Designing a minibinder against a VOC domain-containing protein

The target is a VOC domain-containing protein, with this sequence: MDWTLEVVVLPVSDIDRSVAFYRDKLGFHLDHDTTNEHMHVVQLTPTGSGCSIVIGNLPSQTEMAPGSMRGLQLVVADAAAARQELLDRGVEVSEITVFGERDGELSSDSPIPTAIRGRSSRSRRGRRSR

The starting binder: GLSRRKRRRLARLRGLMNLFIEAFMRVPGEDLEDFARSIVEVFREISKDKELVREFSKRLIKAMRAKGVSEKVIEEIEEEMEEIVEEI

Folding the sequences together gives this model.
């Protein structure tokens, strides 16, 4: 059985600020951002991911305490490069630990506590020889 | 390529559709009609696939009946969903 996790709802306190963070700071693709008299719903997808996040004010979203989710991780090929790029964009990231479980953590500016982790050389399908 | 990109786009829309139905089931009865119309308005803006719109229409109508929305309103919504399909 090959499951896919396709959508995760993130409970945030400020939709517009969260959209700006994920789109402008983290570089997520903005799939949909829709507003009318009764709802504001935004779907964003990290580049290269098959899983999207949804933020907004639907009833099911407002039942969760803002910022209450834990354990999110974003994985990149080069965590040090990603940390520097984020710092250049004004996003503080904790110190990157070499060979540790956490390579970095986004500052409190992140709507949801989120770790940044580098992909190990073994997990990149990285064969040294053919 | 194009088939894979289209499948990913449809999966995201289907995910959003499922969230809309879930939310509708939690709305108080006095707000059901307005909420249903708001979802339809959103779907008109974002949907590019006739089959997905038909799937959504079927599920929304079933949800409206389950929540006791009047058949007159359901018929109006169904007609609007058919218009969306024709616009695609």
């Amino acid at each position: 059985m090959d499951w896919t996790l396709e959508v995760v709802v993130l409970p945030v306190s400020d939709i517009d600020r969260s959209v700006a963070f994920y789109r402008d700071k983290l570089g997520f693709h903005l799939d949909h951002d829709t507003t009318n008299e009764h709802m504001h719903v935004v779907q964003l997808t990290p580049t290269g991911s098959g899983c999207s996040i949804v933020i907004g004010n639907l009833p099911s979203q407002t039942e969760m305490a803002p910022g209450s989710m834990r354990g999110l991780q974003l994985v990149v090929a080069d965590a040090a490069a990603a940390r520097q790029e984020l710092l250049d964009r004004g996003v503080e990231v904790s110190e990157i630990t070499v060979f540790g479980e956490r390579d970095g953590e986004l500052s409190s500016d992140s709507p949801i506590p989120t770790a940044i982790r580098g992909r190990s050389s073994r997990s990149r399908r990285g064969r040294r020889s053919r | 390529g194009l088939s894979r990109r289209k499948r990913r786009r449809l999966a995201r829309l289907r995910g959003l559709m499922n969230l809309f139905i879930e939310a509708f089931m939690r709305v108080p009865g006095e707000d059901l009609e307005d909420f249903a119309r708001s979802i339809v308005e959103v779907f008109r803006e974002i949907s590019k696939d006739k089959e997905l719109v038909r799937e959504f229409s079927k599920r929304l109508i079933k949800a409206m009946r389950a929540k006791g929305v009047s058949e007159k309103v359901i018929e109006e919504i169904e007609e609007e969903m058919e218009e969306i399909v024709e616009e695609i």

Nothing here is measured experimentally; all structures and binding effects are computational predictions.

The first trial pairs A23→G in the binder's first helix with F35→N in its second, and is predicted to spare affinity. A23 lies against target L58 and P59, and F35 against target M39 and P59. The smaller replacements only graze P59 and M39, respectively, so the contacts do not explain the tolerance. The starting binder remains the parent sequence.

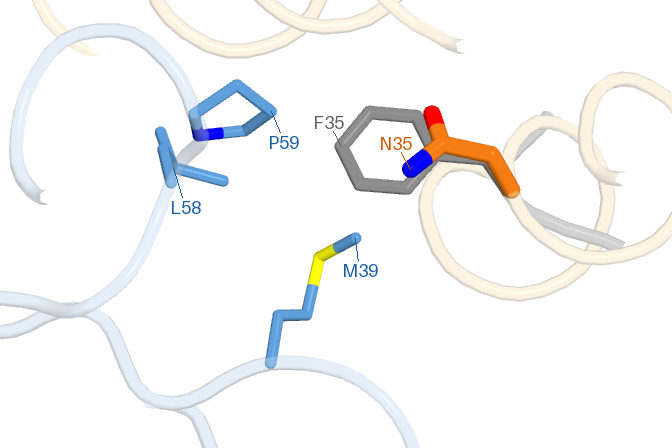
F35→N near target M39, L58 and P59, with the old side chain gray, the new one orange and target residues blue. These views use one predicted model apiece and draw its polar contacts as dashes; only those that persist from model to model count as bonds in the text.

With L19→I, E22→A, D34→L and F35→W, the binder's modelled grip holds. I19 keeps leucine's contacts with target V9 and V54 and adds V7, while W35 adds target L58 to M39 and P59. L34 still meets target H38, and A22 gives up a faint touch on target S60. The extra nonpolar contact brings no clear return, and none of these is kept.

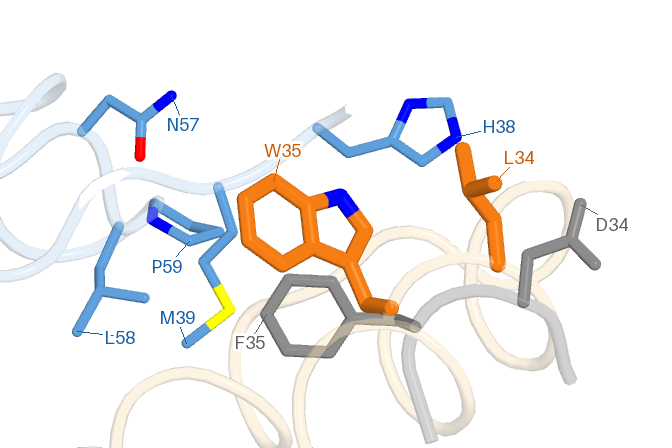
F35→W and D34→L near target H38, M39, L58 and P59.

The variant with R12→E, F20→W, D34→N and S38→T drops sharply in predicted affinity and is discarded. No reliable complex emerges, so I can only reason from the old contacts. Glutamate would put a negative charge where R12 pairs with target D31, and tryptophan may crowd the space F20 fills against target V41 and L58. The other two replacements, beside target H38, could also contribute.

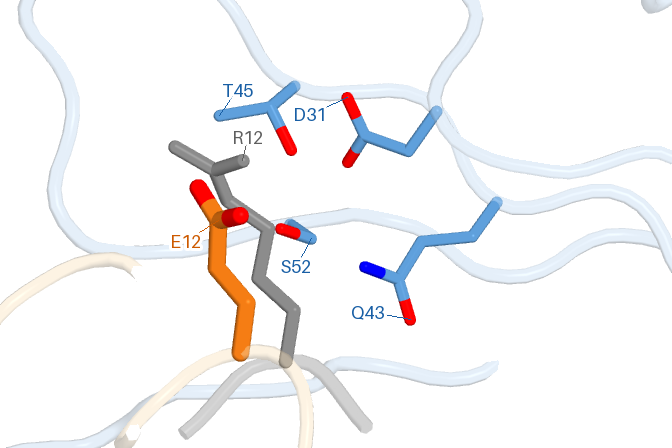
R12→E with target D31, Q43, T45 and S52.

The expected consequence of E22→S is preserved binding. The glutamate only brushes target S60 and the serine makes no lasting contact, as fits a peripheral position. The parent sequence stands.

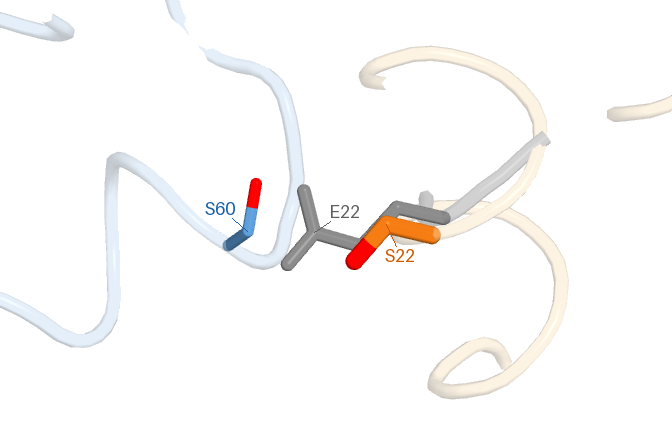
E22→S beside target S60.

R44→A, in the second helix, boosts predicted affinity. Neither side chain has a steady contact with the target, so the effect is presumably indirect. The first helix's contacts shift: R8 reaches target G50, and R12 gains a salt bridge to target E6 and a contact with V7. Meanwhile L13 leaves target H32, and L19 leaves target V9 and V54. This variant becomes the parent sequence.

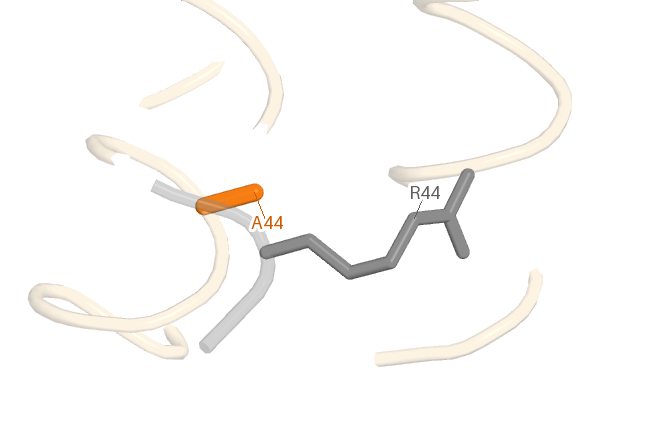
R44→A, with no target residue close enough to draw.

Once R8→L is present, the modelled hold loosens. Arginine rests against target G50, whereas leucine only skims G50 and E6, and the salt bridge from binder R12 to E6 disappears. A long, positive side chain probably suits this acidic spot better, and R8 stays.

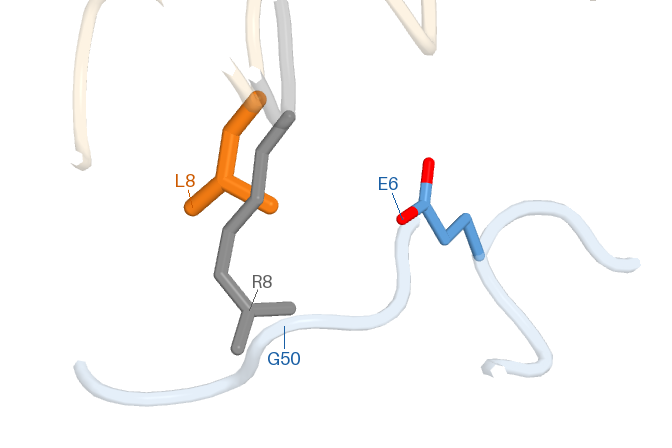
R8→L near target E6 and G50.

The variant combining A11→H, L19→M, S38→R and I46→Y loses much of its computed affinity, and no trustworthy binding mode is found. In the parent sequence, A11 touches target E6, L19 meets target L58 and Q61, S38 hydrogen-bonds to target N36, and I46 sits against target H32. Added bulk at 11, 38 or 46 could obstruct docking, but I cannot single out a cause. The set is dropped.

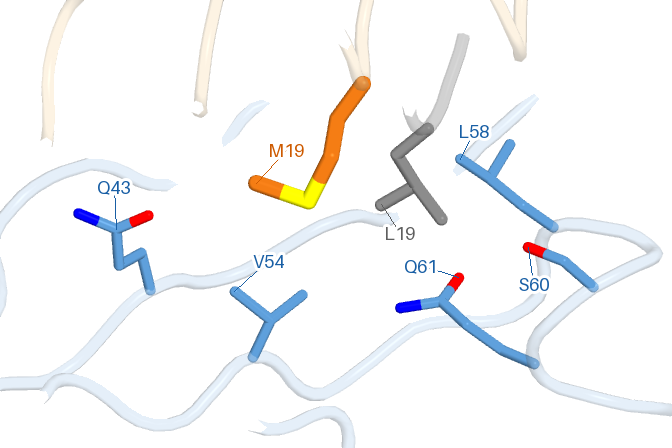
L19→M among target Q43, V54, L58, S60 and Q61.

R12→K with D34→S gives stronger predicted binding. Lysine keeps arginine's contact with target V7 and its hydrogen bonds to target S52 and the G50 backbone. It still touches target E6, though the salt bridge and a contact with target Q43 go. Binder residue 34 just grazes target H38 either way. Lysine may fit more comfortably, or removing the aspartate may help; the contacts do not settle it. Both enter the parent sequence.

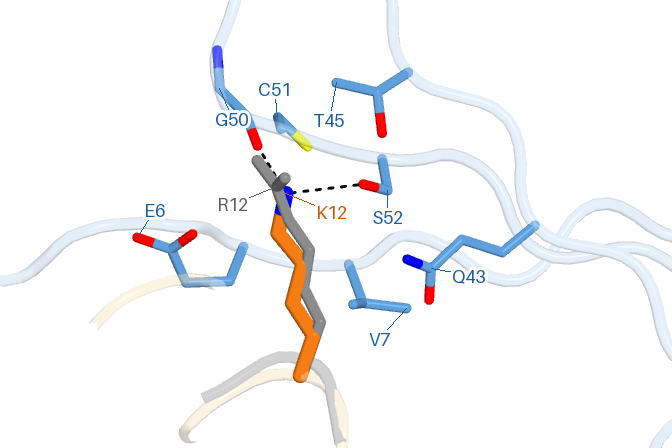
R12→K with target E6, V7, Q43, G50 and S52.

Together, E22→F, R26→Y, V27→T and S38→L severely compromise predicted affinity, leaving no dependable model of the complex. Tyrosine cannot reproduce R26's salt bridge to target E63, and leucine lacks the hydroxyl S38 can offer target N36. E22 and V27 have only glancing contacts, with target S60 and P59. The lost polar interactions and added bulk are both plausible causes, and nothing is carried forward.

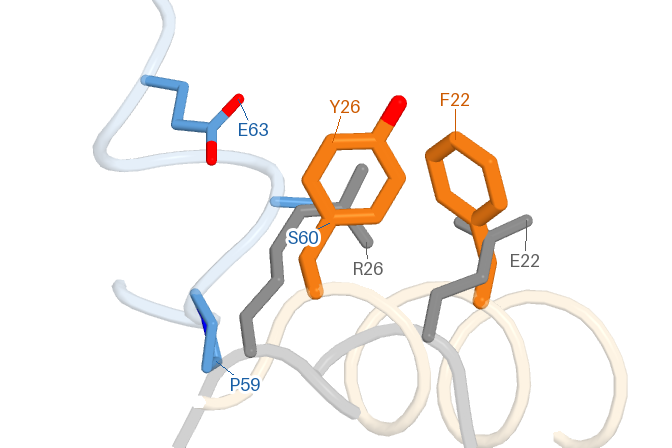
R26→Y and E22→F near target P59, S60 and E63.

With A23→S alone, the binder's hold is expected to stay about the same. Serine retains the contacts with target L58 and P59 and adds hydrogen bonds to the side chain and backbone of target S60. However, binder F20 loses target V41 and binder F35 loses target M39, which may cancel the gain. The parent sequence is unchanged.

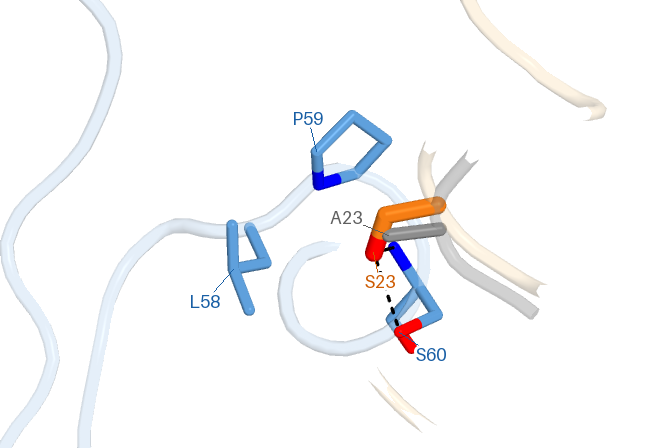
A23→S with target L58, P59 and S60.

The variant carrying L19→M, A23→S, R26→K and S38→G rises in predicted affinity. Flexible methionine keeps target L58 and Q61 while also reaching V9 and V54 on the target's strands. S23 again hydrogen-bonds to target S60, and K26 preserves the salt bridge to target E63. G38 gives up contact with target H38 but bonds to target N36 through the backbone, and binder S34 gains a backbone hydrogen bond with H38, perhaps because the helix can approach more closely. The credit belongs to the group, and all four join the parent sequence.

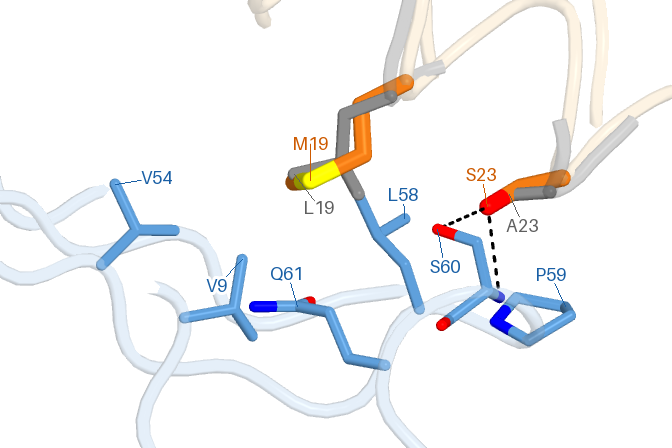
L19→M and A23→S with target V9, V54, L58, P59, S60 and Q61.

For N18→D with M19→L, the computed result is preserved binding. Residue 18 makes no lasting target contact in either form. Leucine keeps target L58 and Q61 but loses V9 and V54, and binder F20 lets go of target M39. Methionine's extra reach therefore looks dispensable, although the parent sequence retains it.

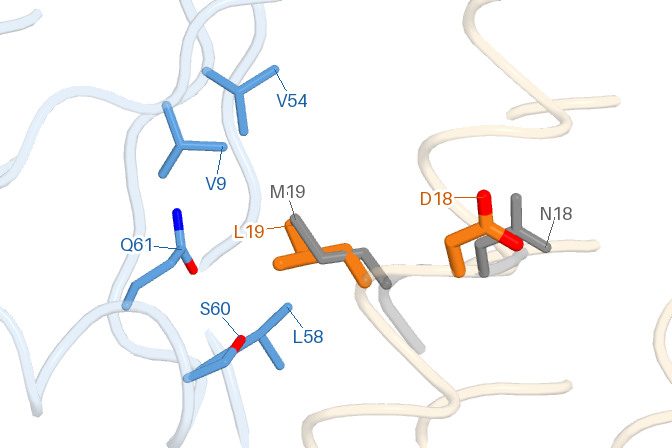
M19→L and N18→D, with target V9, V54, L58, S60 and Q61.

The M19→H and V42→N pair is predicted to cut affinity drastically. Histidine trades all of methionine's packing for a hydrogen bond to target S60. V42, in the second helix, nestles against target T34, M39 and V41; asparagine hydrogen-bonds to T34 and keeps M39 but loses V41. I infer that the new bonds repay little of the lost hydrophobic burial, though the two costs cannot be separated. Neither is adopted.

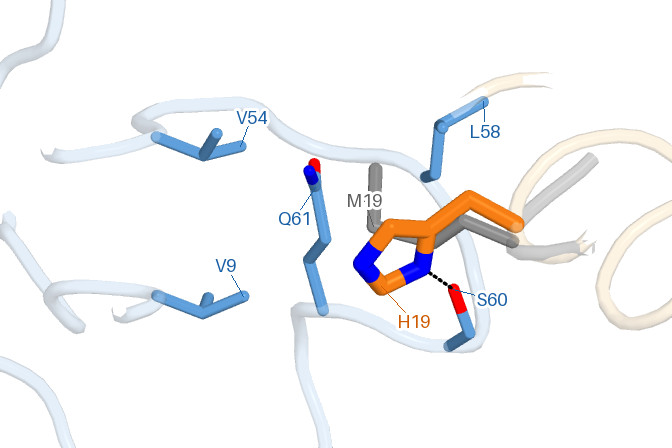
M19→H near target V9, V54, L58, S60 and Q61.

When F35→Y and I46→S are present, the predicted hold weakens. Tyrosine keeps target M39 but exchanges P59 for H38, and serine keeps target H32 but loses T34. Since position 35 has accepted both asparagine and tryptophan in other combinations, I suspect the loss of the isoleucine, without proof. Both are left out.

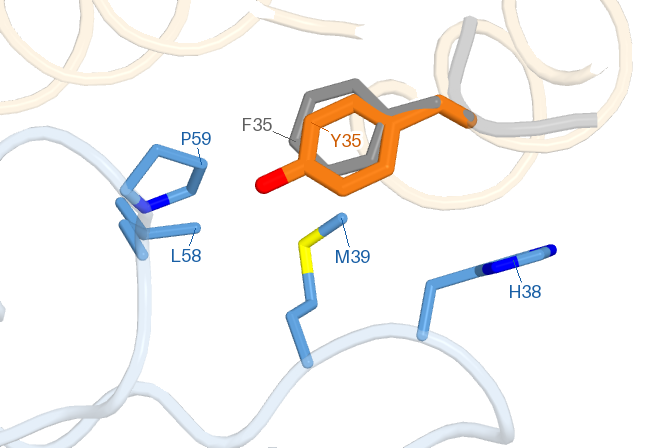
F35→Y with target H38, M39, L58 and P59.

The V42→T and I46→S variant falls steeply in modelled affinity and is set aside. S46 again loses target T34. Threonine, although shaped like valine, loses target V41 and hydrogen-bonds to target N36. This pair fares worse than the previous one, which shares I46→S, suggesting that binder position 42 needs to stay nonpolar.

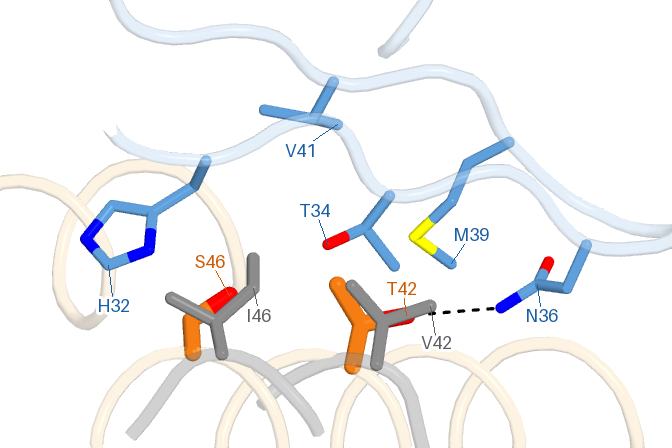
V42→T and I46→S with target H32, T34, N36, M39 and V41.

The predicted consequence of I39→V is essentially unchanged binding. Both binder side chains touch target M39, so the extra carbon seems unnecessary. The parent sequence keeps I39.

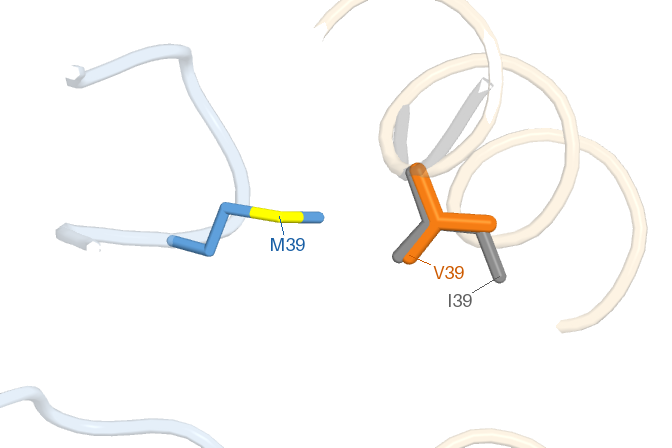
I39→V beside target M39.

The best design carries R12→K, L19→M, A23→S, R26→K, D34→S, S38→G and R44→A, and is predicted to bind far better than the start, with a confidently modelled interface.

Its sequence is: GLSRRKRRRLAKLRGLMNMFIESFMKVPGEDLESFARGIVEVFAEISKDKELVREFSKRLIKAMRAKGVSEKVIEEIEEEMEEIVEEI

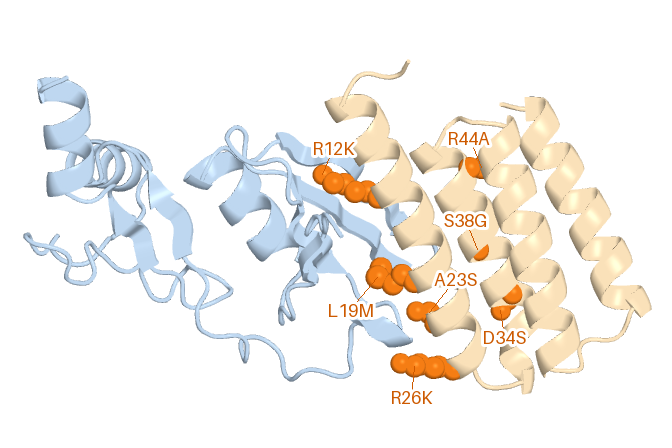
The final complex, with the target pale blue, the binder pale orange and side chains that differ from the start as orange spheres.

For this target, the predictions favor a nonpolar center flanked by positive charges. On the binder's first helix, that means arginine at 8 and lysine or arginine at 12 near target E6, G50 and S52, and a basic residue at 26 facing target E63. Between them, methionine or a similar aliphatic residue at 19 and phenylalanine at 20 cover target V9, V41, V54 and L58, with a small residue at 23 beside target P59 and S60. On the second helix, the models favor valine at 42 and isoleucine at 46 against target H32, T34, M39 and V41, a small residue at 38 near target N36, and alanine over arginine at 44. Binder positions 22, 34, 35 and 39 appear more forgiving.

The predictions argue against leucine at 8 and, on the evidence of combined replacements only, against an acid at 12, losing the charge at 26, bulk at 38, and polar side chains at 19, 42 or 46, even when these offer a new hydrogen bond.